User: The target is aspartate 1-decarboxylase from Planctomycetota: MLRTMLLGKIHRATITQCDPDYIGSITIDADLLEAAGMLPNERVLVADLDNAVRFETYIILGERGSGIIGVNGAAAHTVAVGQKVIIMSFGQFENVGLEEHEARVVVADERNHIAQTLSYPSSLSGKPQAVESGS

The starting minibinder is: GETWEERGERIYREWKREKISAEEGARLLRESLAEFEAEARRLGLEEEARPVLRKYRDSAKFLELLIAKNQ

Backbone model:
Amino acid sequence: MLRTMLLGKIHRATITQCDPDYIGSITIDADLLEAAGMLPNERVLVADLDNAVRFETYIILGERGSGIIGVNGAAAHTVAVGQKVIIMSFGQFENVGLEEHEARVVVADERNHIAQTLSYPSSLSGKPQAVESGS
Amino acid sequence: GETWEERGERIYREWKREKISAEEGARLLRESLAEFEAEARRLGLEEEARPVLRKYRDSAKFLELLIAKNQ
């Protein structure tokens, strides 16, 4: 039996660009992607904290250190620069041993720098723990 | 030289690297935006300039929002 589990999350990142004329995607600073364990072309769910809109899209690599969070295509009509988003990736795992699964969570600051990186355990007795970034 | 897009990206990068304040970055982006918009209009190239003009406006808006939060 497969279960869908959170793989990674970028929490409270700020939208910096909206391009309705580009192909549907989300452009994300490579520093944030690396910290969250996300990859270009990965499918993500984006939730806008300011208006509750949700959409699925895929990741395009953004310039490292730029702080870019660019919403492209039709979804750009539903959000605005300055709004906060949660960006989540999910994976499918066999049910056996899932209590050892951990999701990587990155908290963004106002400039879209990494404020904190956390590991969220799937164990019912686990607690979120800080992860030191070596970059 | 530097294209209009390269100029905007340079100003944003200078702010990101903490070489200039958010206030100075927003001012420079708005100044460059106004100049670029006027040139595009004079040359009849507003449609071709639209994607880069949007990048300017979005970047300036982002910095202006940061300024407002720090007041």

All structures and binding changes here come from computer predictions, not measurements.

The first candidate changes the binder's alanine 22 to aspartate and phenylalanine 62 to tyrosine. Ala22, in helix 2, has no steady target contact, while Phe62, in helix 3, rests on target Thr14 and Thr16. Does this improve predicted binding?

Reply: Yes, greatly, and this candidate becomes the template for further changes. Asp22 forms a salt bridge with target Arg111, though binder Trp15 stops packing there. Tyr62 keeps the threonine contacts, and its hydroxyl allows a hydrogen bond to the target's Glu110 backbone. Either change, or both, could explain the gain.

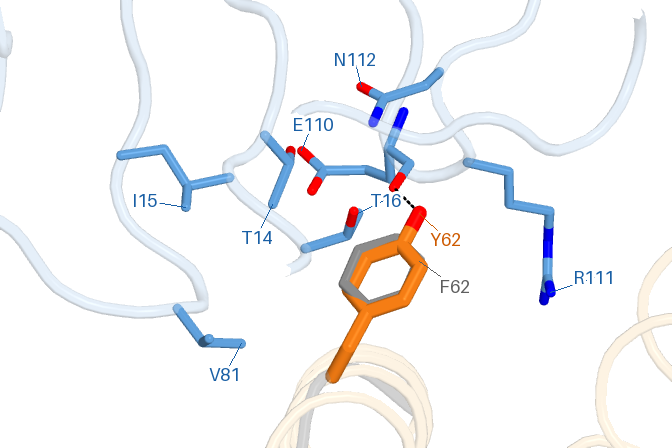
Phenylalanine 62 (gray) to tyrosine (orange), with target residues including Thr14, Thr16 and Glu110 in blue. These views use one predicted model apiece and draw its polar contacts as dashes; the text follows the consensus of the predictions, so the two can differ.

User: Next come tyrosine 62 to aspartate and leucine 65 to phenylalanine. Tyr62 has those contacts, and Leu65 grazes target Val81 and Gly82. Is the pair predicted to be harmful or helpful?

Reply: Very harmful, apparently. No reliable bound arrangement emerges. Losing the ring that covers the threonines is a plausible cause, but the bulkier Phe65 may also interfere.

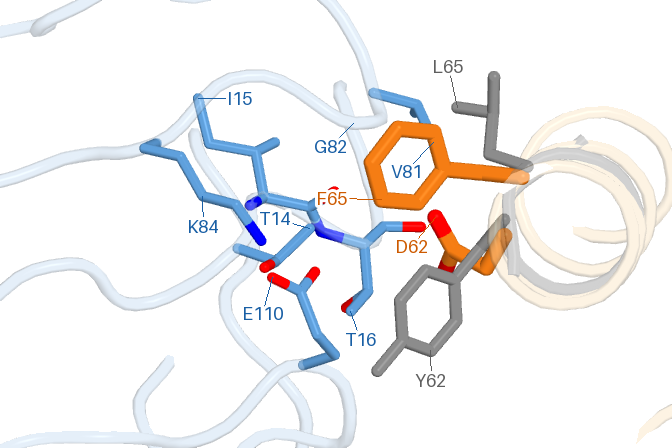
Tyrosine 62 to aspartate and leucine 65 to phenylalanine, laid onto the template's pose near target Thr14, Thr16, Val81 and Gly82.

User: In helix 3, Arg54 pairs with target Asp19 and Asp21 and touches Pro20. Lys69 packs and pairs with target Glu110, but lies near the similarly charged Lys84. What do arginine 54 to leucine and lysine 69 to tyrosine do to predicted affinity?

Reply: They lower it sharply, leaving the binder's placement uncertain. Both remove a positive charge from an acidic partner, so either could be responsible.

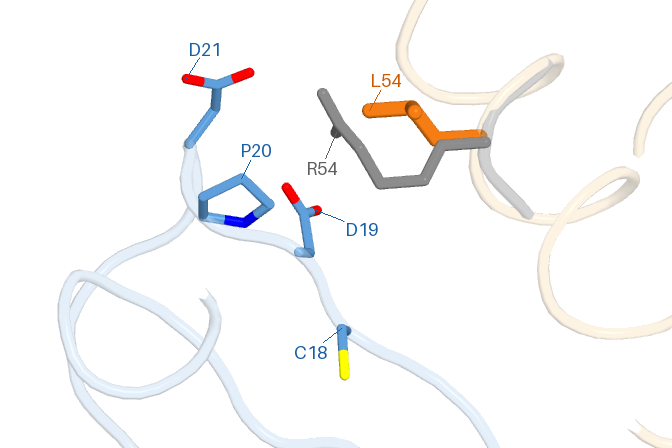
Arginine 54 to leucine, beside target Asp19, Pro20 and Asp21.

User: Which way does predicted binding move with lysine 69 to tyrosine alone, at that spot between target Glu110 and Lys84?

Reply: Steeply downward. Tyr69 still packs against Glu110 but cannot form the salt bridge. Lysine seems useful here despite nearby Lys84, though that bridge may not be the whole explanation.

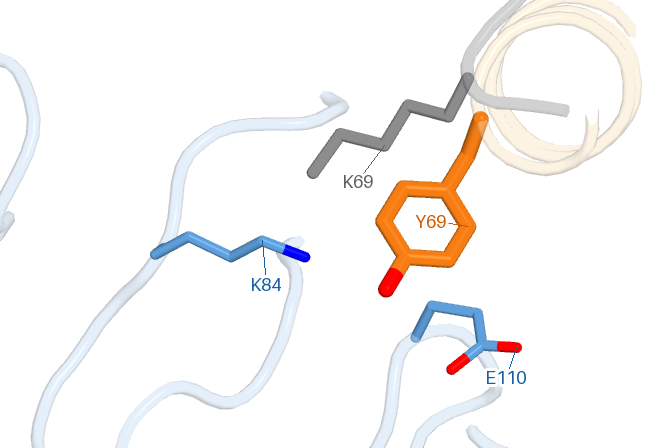
Lysine 69 to tyrosine, with target Lys84 and Glu110.

User: In helix 3, Asp58 lies against target Gln17 and Val81 and hydrogen-bonds to the Cys18 backbone. Lys61 also touches Val81. With aspartate 58 to phenylalanine and lysine 61 to leucine, is the candidate or the template predicted to bind more strongly?

Reply: The template, by far. The candidate finds no convincing pose. Phenylalanine's side chain cannot make that hydrogen bond and may be too large, although Leu61 could share the blame.

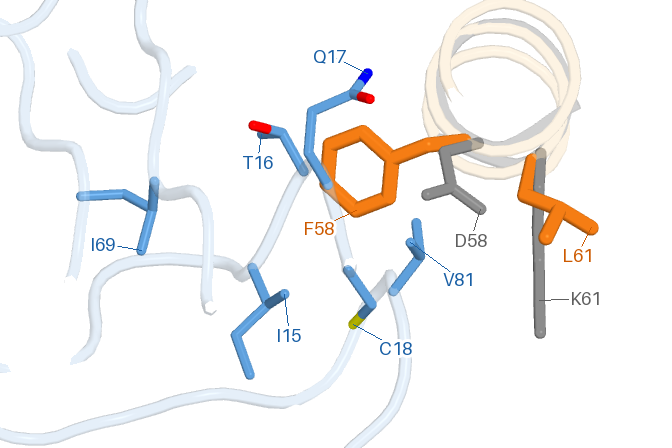
Aspartate 58 to phenylalanine and lysine 61 to leucine, overlaid on the template's pose near target Gln17, Cys18 and Val81.

User: Tyr12, in helix 1, hydrogen-bonds to the backbone of target Ser66. Does tyrosine 12 to glutamate improve predicted binding?

Reply: No, it makes it worse. Glu12 loses that bond and only brushes target Gln17. The added negative charge may be a poor match for a target face already rich in acidic residues.

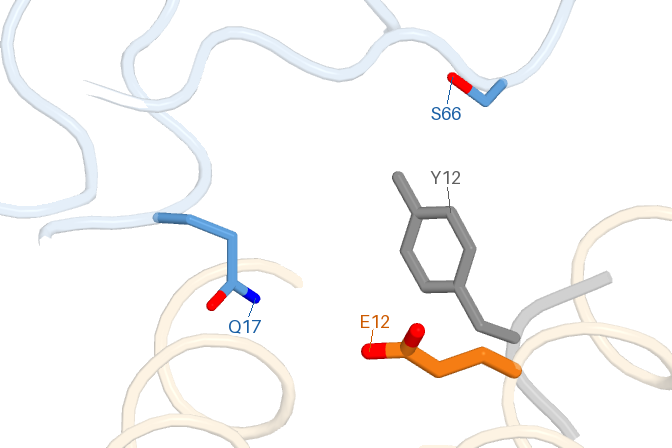
Tyrosine 12 to glutamate, with target Gln17 and Ser66.

User: Asp22 pairs with target Arg111, and Leu65 skims target Val81 and Gly82. Are aspartate 22 to valine and leucine 65 to alanine expected to harm or help?

Reply: To harm, apparently. Val22 makes no lasting contact, and Ala65 just grazes Gly82. Binder Trp15 gains packing and a backbone hydrogen bond with Arg111. The lost salt bridge is the likelier cause, though the changes are not separated.

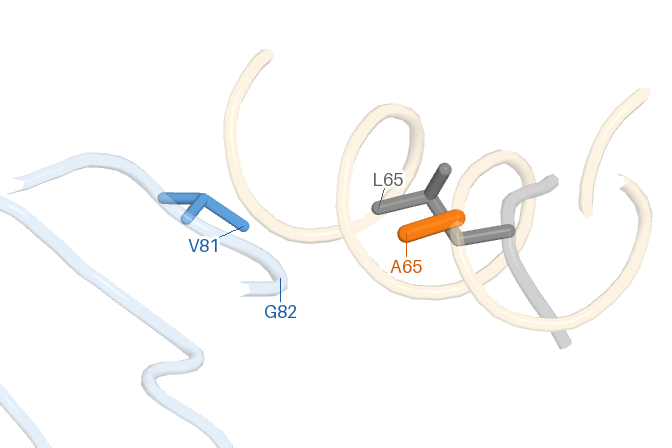
Leucine 65 to alanine, near target Val81 and Gly82.

User: Take tyrosine 12 to arginine with lysine 16 to tyrosine, both in helix 1. Tyr12 bonds to target Ser66. Lys16 packs on target Gly65, Ser66 and His113, and hydrogen-bonds to His113 and the Arg111 backbone. What happens to predicted affinity?

Reply: It rises, making this the new template. Arg12 has no steady contact, but Tyr16 spreads across target Gly65, Ser66, Gly67, Asn112 and His113. It hydrogen-bonds to the Asn112 backbone and, through its own backbone, to His113. Binder Trp15 now packs on target Arg111 and binder Glu18 on His113, while binder Glu9 sits near target Glu63. A flat ring plausibly suits the glycine-rich loop, but Arg12 may contribute too.

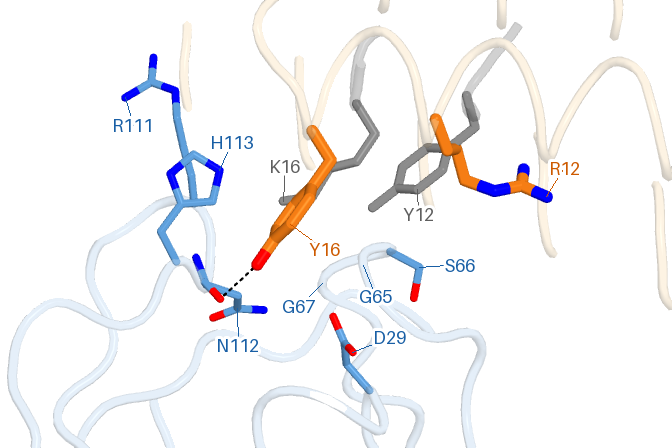
Lysine 16 to tyrosine and tyrosine 12 to arginine, with target Gly65, Ser66, Gly67, Asn112 and His113.

User: Asp22 still pairs with target Arg111. Which direction does predicted binding take with aspartate 22 to glutamate?

Reply: Downward. Glu22 keeps the salt bridge, so the contacts don't explain the drop. Perhaps the longer, more flexible side chain costs more to hold in place.

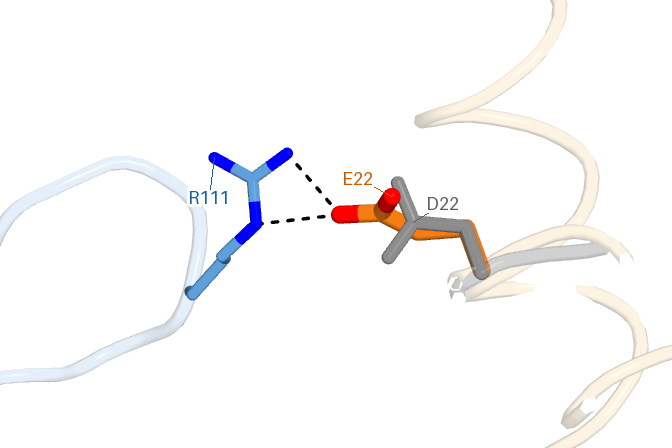
Aspartate 22 to glutamate, beside target Arg111.

User: Asp58 touches target Gln17 and Val81 and bonds to the Cys18 backbone. How does aspartate 58 to glutamate rank against the template?

Reply: The template is predicted to bind far more strongly. Glu58 keeps those contacts and also packs on Cys18, but binder Lys55 loses Gln17 and binder Lys61 loses Val81. The extra length probably nudges helix 3 away from the target.

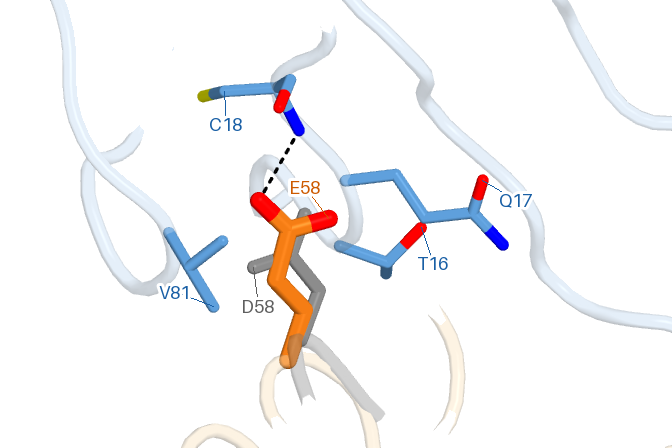
Aspartate 58 to glutamate, among target Gln17, Cys18 and Val81.

User: Arg13, in helix 1, forms a salt bridge with target Glu63, and Leu66, in helix 3, rests on target Glu110. Do arginine 13 to lysine and leucine 66 to isoleucine improve predicted binding?

Reply: No, they're roughly neutral, so the template stays. Lys13 packs against Glu63 and keeps the bridge, while Ile66 packs on target Arg111 instead. Preserving charge at one site and hydrophobic bulk at the other seems sufficient here.

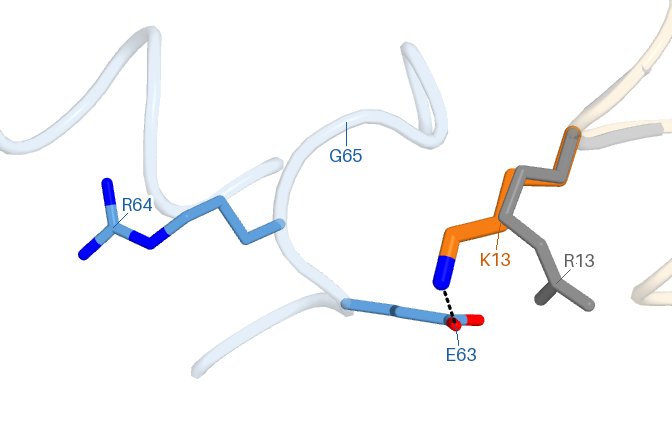
Arginine 13 to lysine, near target Glu63, Arg64 and Gly65.

User: Glu9, in helix 1, sits close to target Glu63. Is glutamate 9 to alanine harmful or helpful in the predictions?

Reply: Helpful, apparently, and it joins the template. Ala9 hardly touches Glu63, so the gain probably comes from removing repulsion between negative charges.

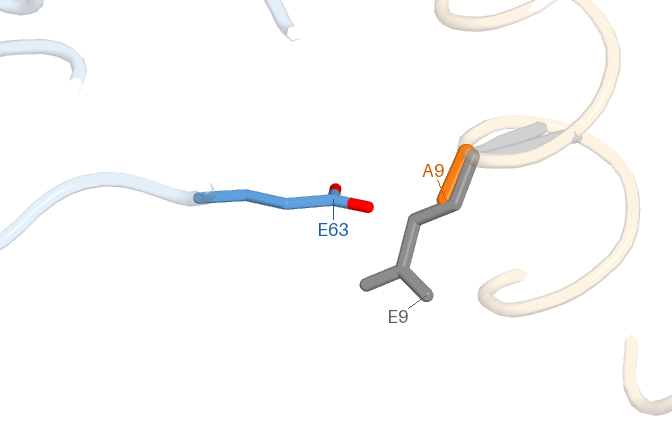
Glutamate 9 to alanine, beside target Glu63.

User: Arg50, in helix 3, pairs with target Asp21, and Leu66 packs on target Glu110. What do arginine 50 to lysine and leucine 66 to alanine do to predicted affinity?

Reply: They reduce it greatly. Neither new residue holds a steady contact, although binder Glu18 gains packing on target Arg111. Lysine may lack arginine's reach and alanine leucine's bulk, but their separate costs are unknown.

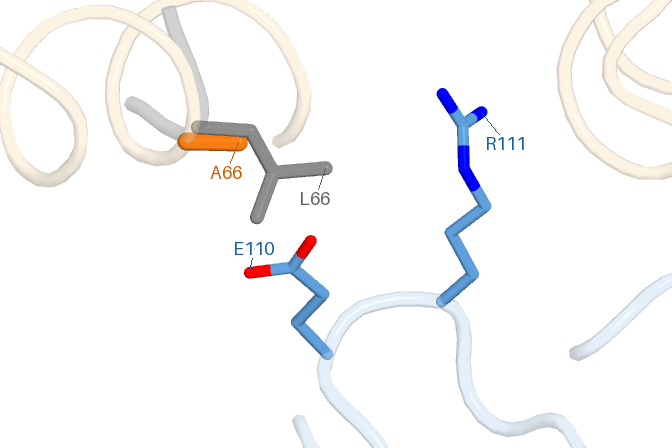
Leucine 66 to alanine, near target Glu110 and Arg111.

User: Asp58 bonds to the target's Cys18 backbone, and Tyr62 covers target Thr14 and Thr16 while bonding to Glu110. Where does predicted binding go with aspartate 58 to serine and tyrosine 62 to arginine?

Reply: Far down, with no dependable pose. Serine may be too short to reach Cys18, and arginine replaces the aromatic ring with a flexible, charged chain. Either could unseat helix 3.

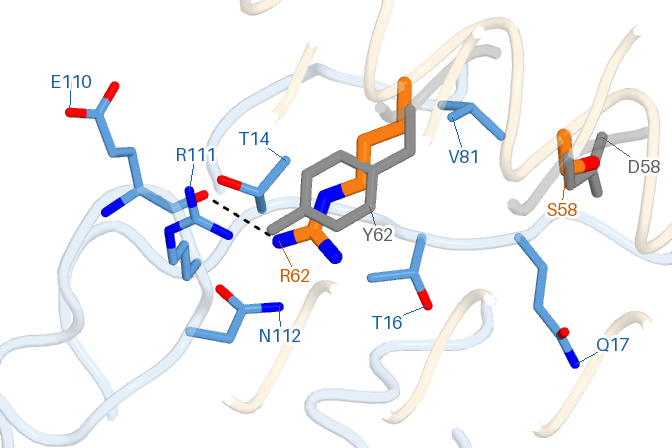
Tyrosine 62 to arginine and aspartate 58 to serine, with target Thr14, Thr16, Gln17 and Glu110.

User: Lys55, in helix 3, lies against target Gln17. Does the template or a candidate with lysine 55 to asparagine look stronger?

Reply: The template has the stronger predicted binding, even though Asn55 hydrogen-bonds to Gln17. That bond may not repay the loss of lysine's packing and charge, and asparagine is also less suited to helices.

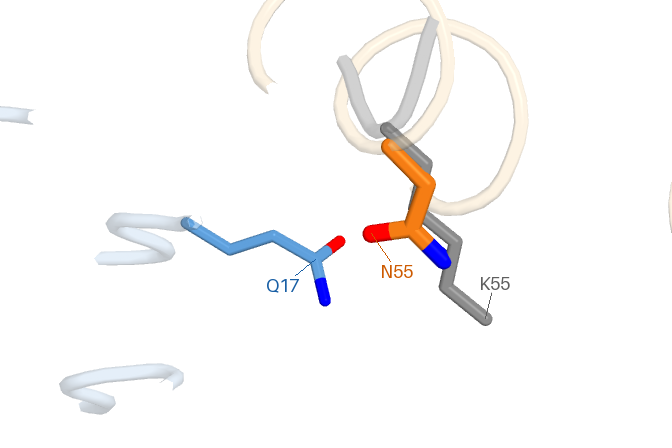
Lysine 55 to asparagine, beside target Gln17.

User: Does aspartate 22 to isoleucine, at the salt bridge with target Arg111, improve predicted binding?

Reply: No, it makes it much worse. Ile22 has no stable contact. Binder Tyr16 stops packing on target Asn112 and binder Glu18 on target His113, though binder Arg54 gains target Pro20. The bridge probably helps secure this side of the interface.

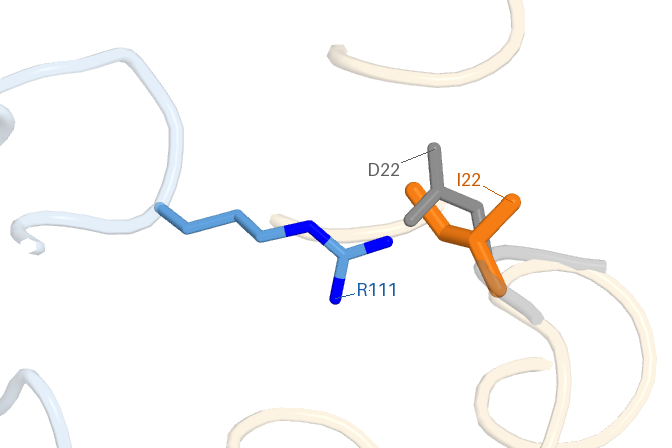
Aspartate 22 to isoleucine, near target Arg111.

User: Arg13 pairs with target Glu63, and Arg54 with target Asp19 and Asp21. Are arginine 13 to lysine and arginine 54 to glutamate predicted to harm or help?

Reply: To harm, severely. Lys13 only skims target Glu63, Arg64 and Gly65, and Glu54 makes no steady contact. Since Lys13 was tolerated in an earlier pair, the main suspect is the negative charge facing the aspartates.

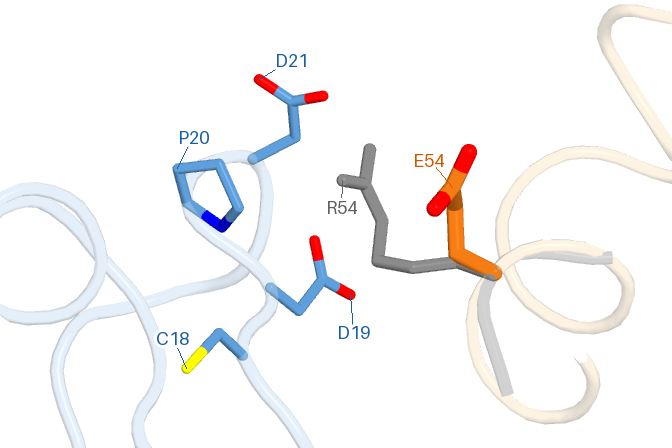
Arginine 54 to glutamate, with target Asp19, Pro20 and Asp21.

User: In the current template, Lys69 sits near target Lys84, without its earlier bridge to Glu110. What does lysine 69 to leucine do to predicted affinity?

Reply: It lowers it sharply. Leu69 barely reaches Glu110, and binder Arg54 gains packing on target Pro20. These contacts don't account for the loss, though both uncharged replacements hint that Lys69's charge matters.

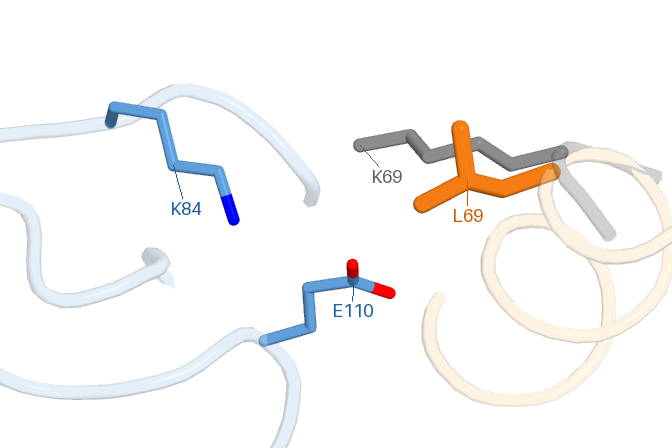
Lysine 69 to leucine, with target Lys84 and Glu110.

User: Arg50 pairs with target Asp21, while Asp58 touches target Gln17 and Val81 and bonds to Cys18. Which way does predicted binding move with arginine 50 to leucine and aspartate 58 to methionine?

Reply: Sharply downward, and the binder has no well-defined placement. Hydrophobic side chains can supply neither the salt bridge nor the hydrogen bond, so both changes may contribute.

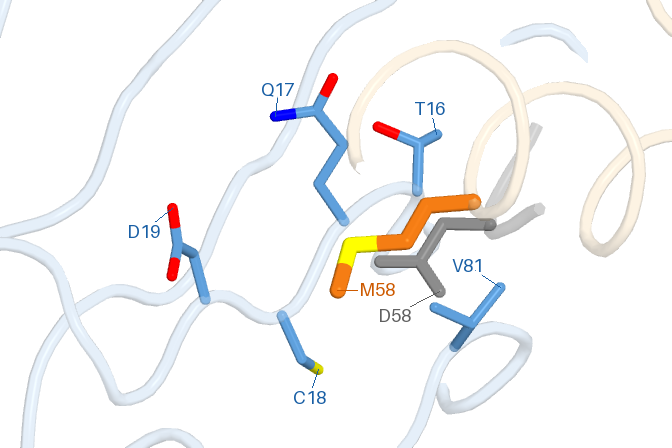
Aspartate 58 to methionine, among target Gln17, Cys18 and Val81.

User: Which design is best overall?

Reply: The template carrying glutamate 9 to alanine, tyrosine 12 to arginine, lysine 16 to tyrosine, alanine 22 to aspartate and phenylalanine 62 to tyrosine. It is predicted to bind far better than the start, with a confidently modelled interface.

Its sequence is: GETWEERGARIRREWYREKISDEEGARLLRESLAEFEAEARRLGLEEEARPVLRKYRDSAKYLELLIAKNQ

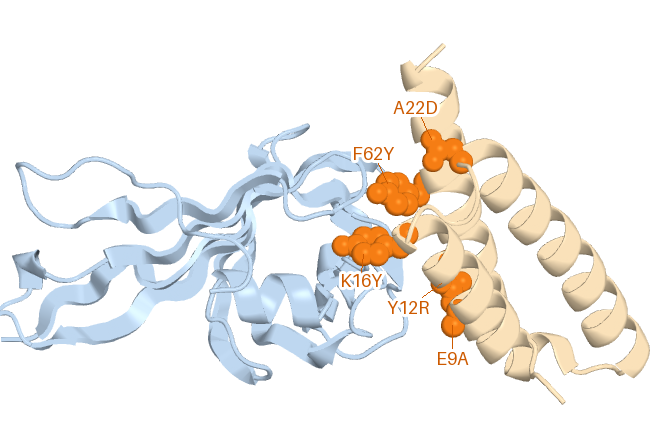
The final complex, with the target pale blue, the binder pale orange and side chains that differ from the start as orange spheres.

User: What does this target want from a binder?

Reply: Along helix 3, the predictions favor Arg50 and Arg54 facing target Asp19 and Asp21, a short Asp58 at the target's Cys18 backbone, and Tyr62 over target Thr14 and Thr16. They also favor Lys55 against target Gln17, hydrophobic bulk at position 66, and Lys69, whose role is less clear.

Elsewhere, they favor Asp22 paired with target Arg111, Tyr16 across the target's Gly65 and His113 loops, and a positive residue at position 13 for target Glu63. Support for positions 13, 16, 50, 54, 62 and 66 comes only from paired changes.

The predictions argue against glutamate at binder positions 9, 12 and 54, and against trading charged contacts for hydrophobic side chains. Length appears to matter as well as charge, since even glutamate is a poor substitute for Asp22 or Asp58.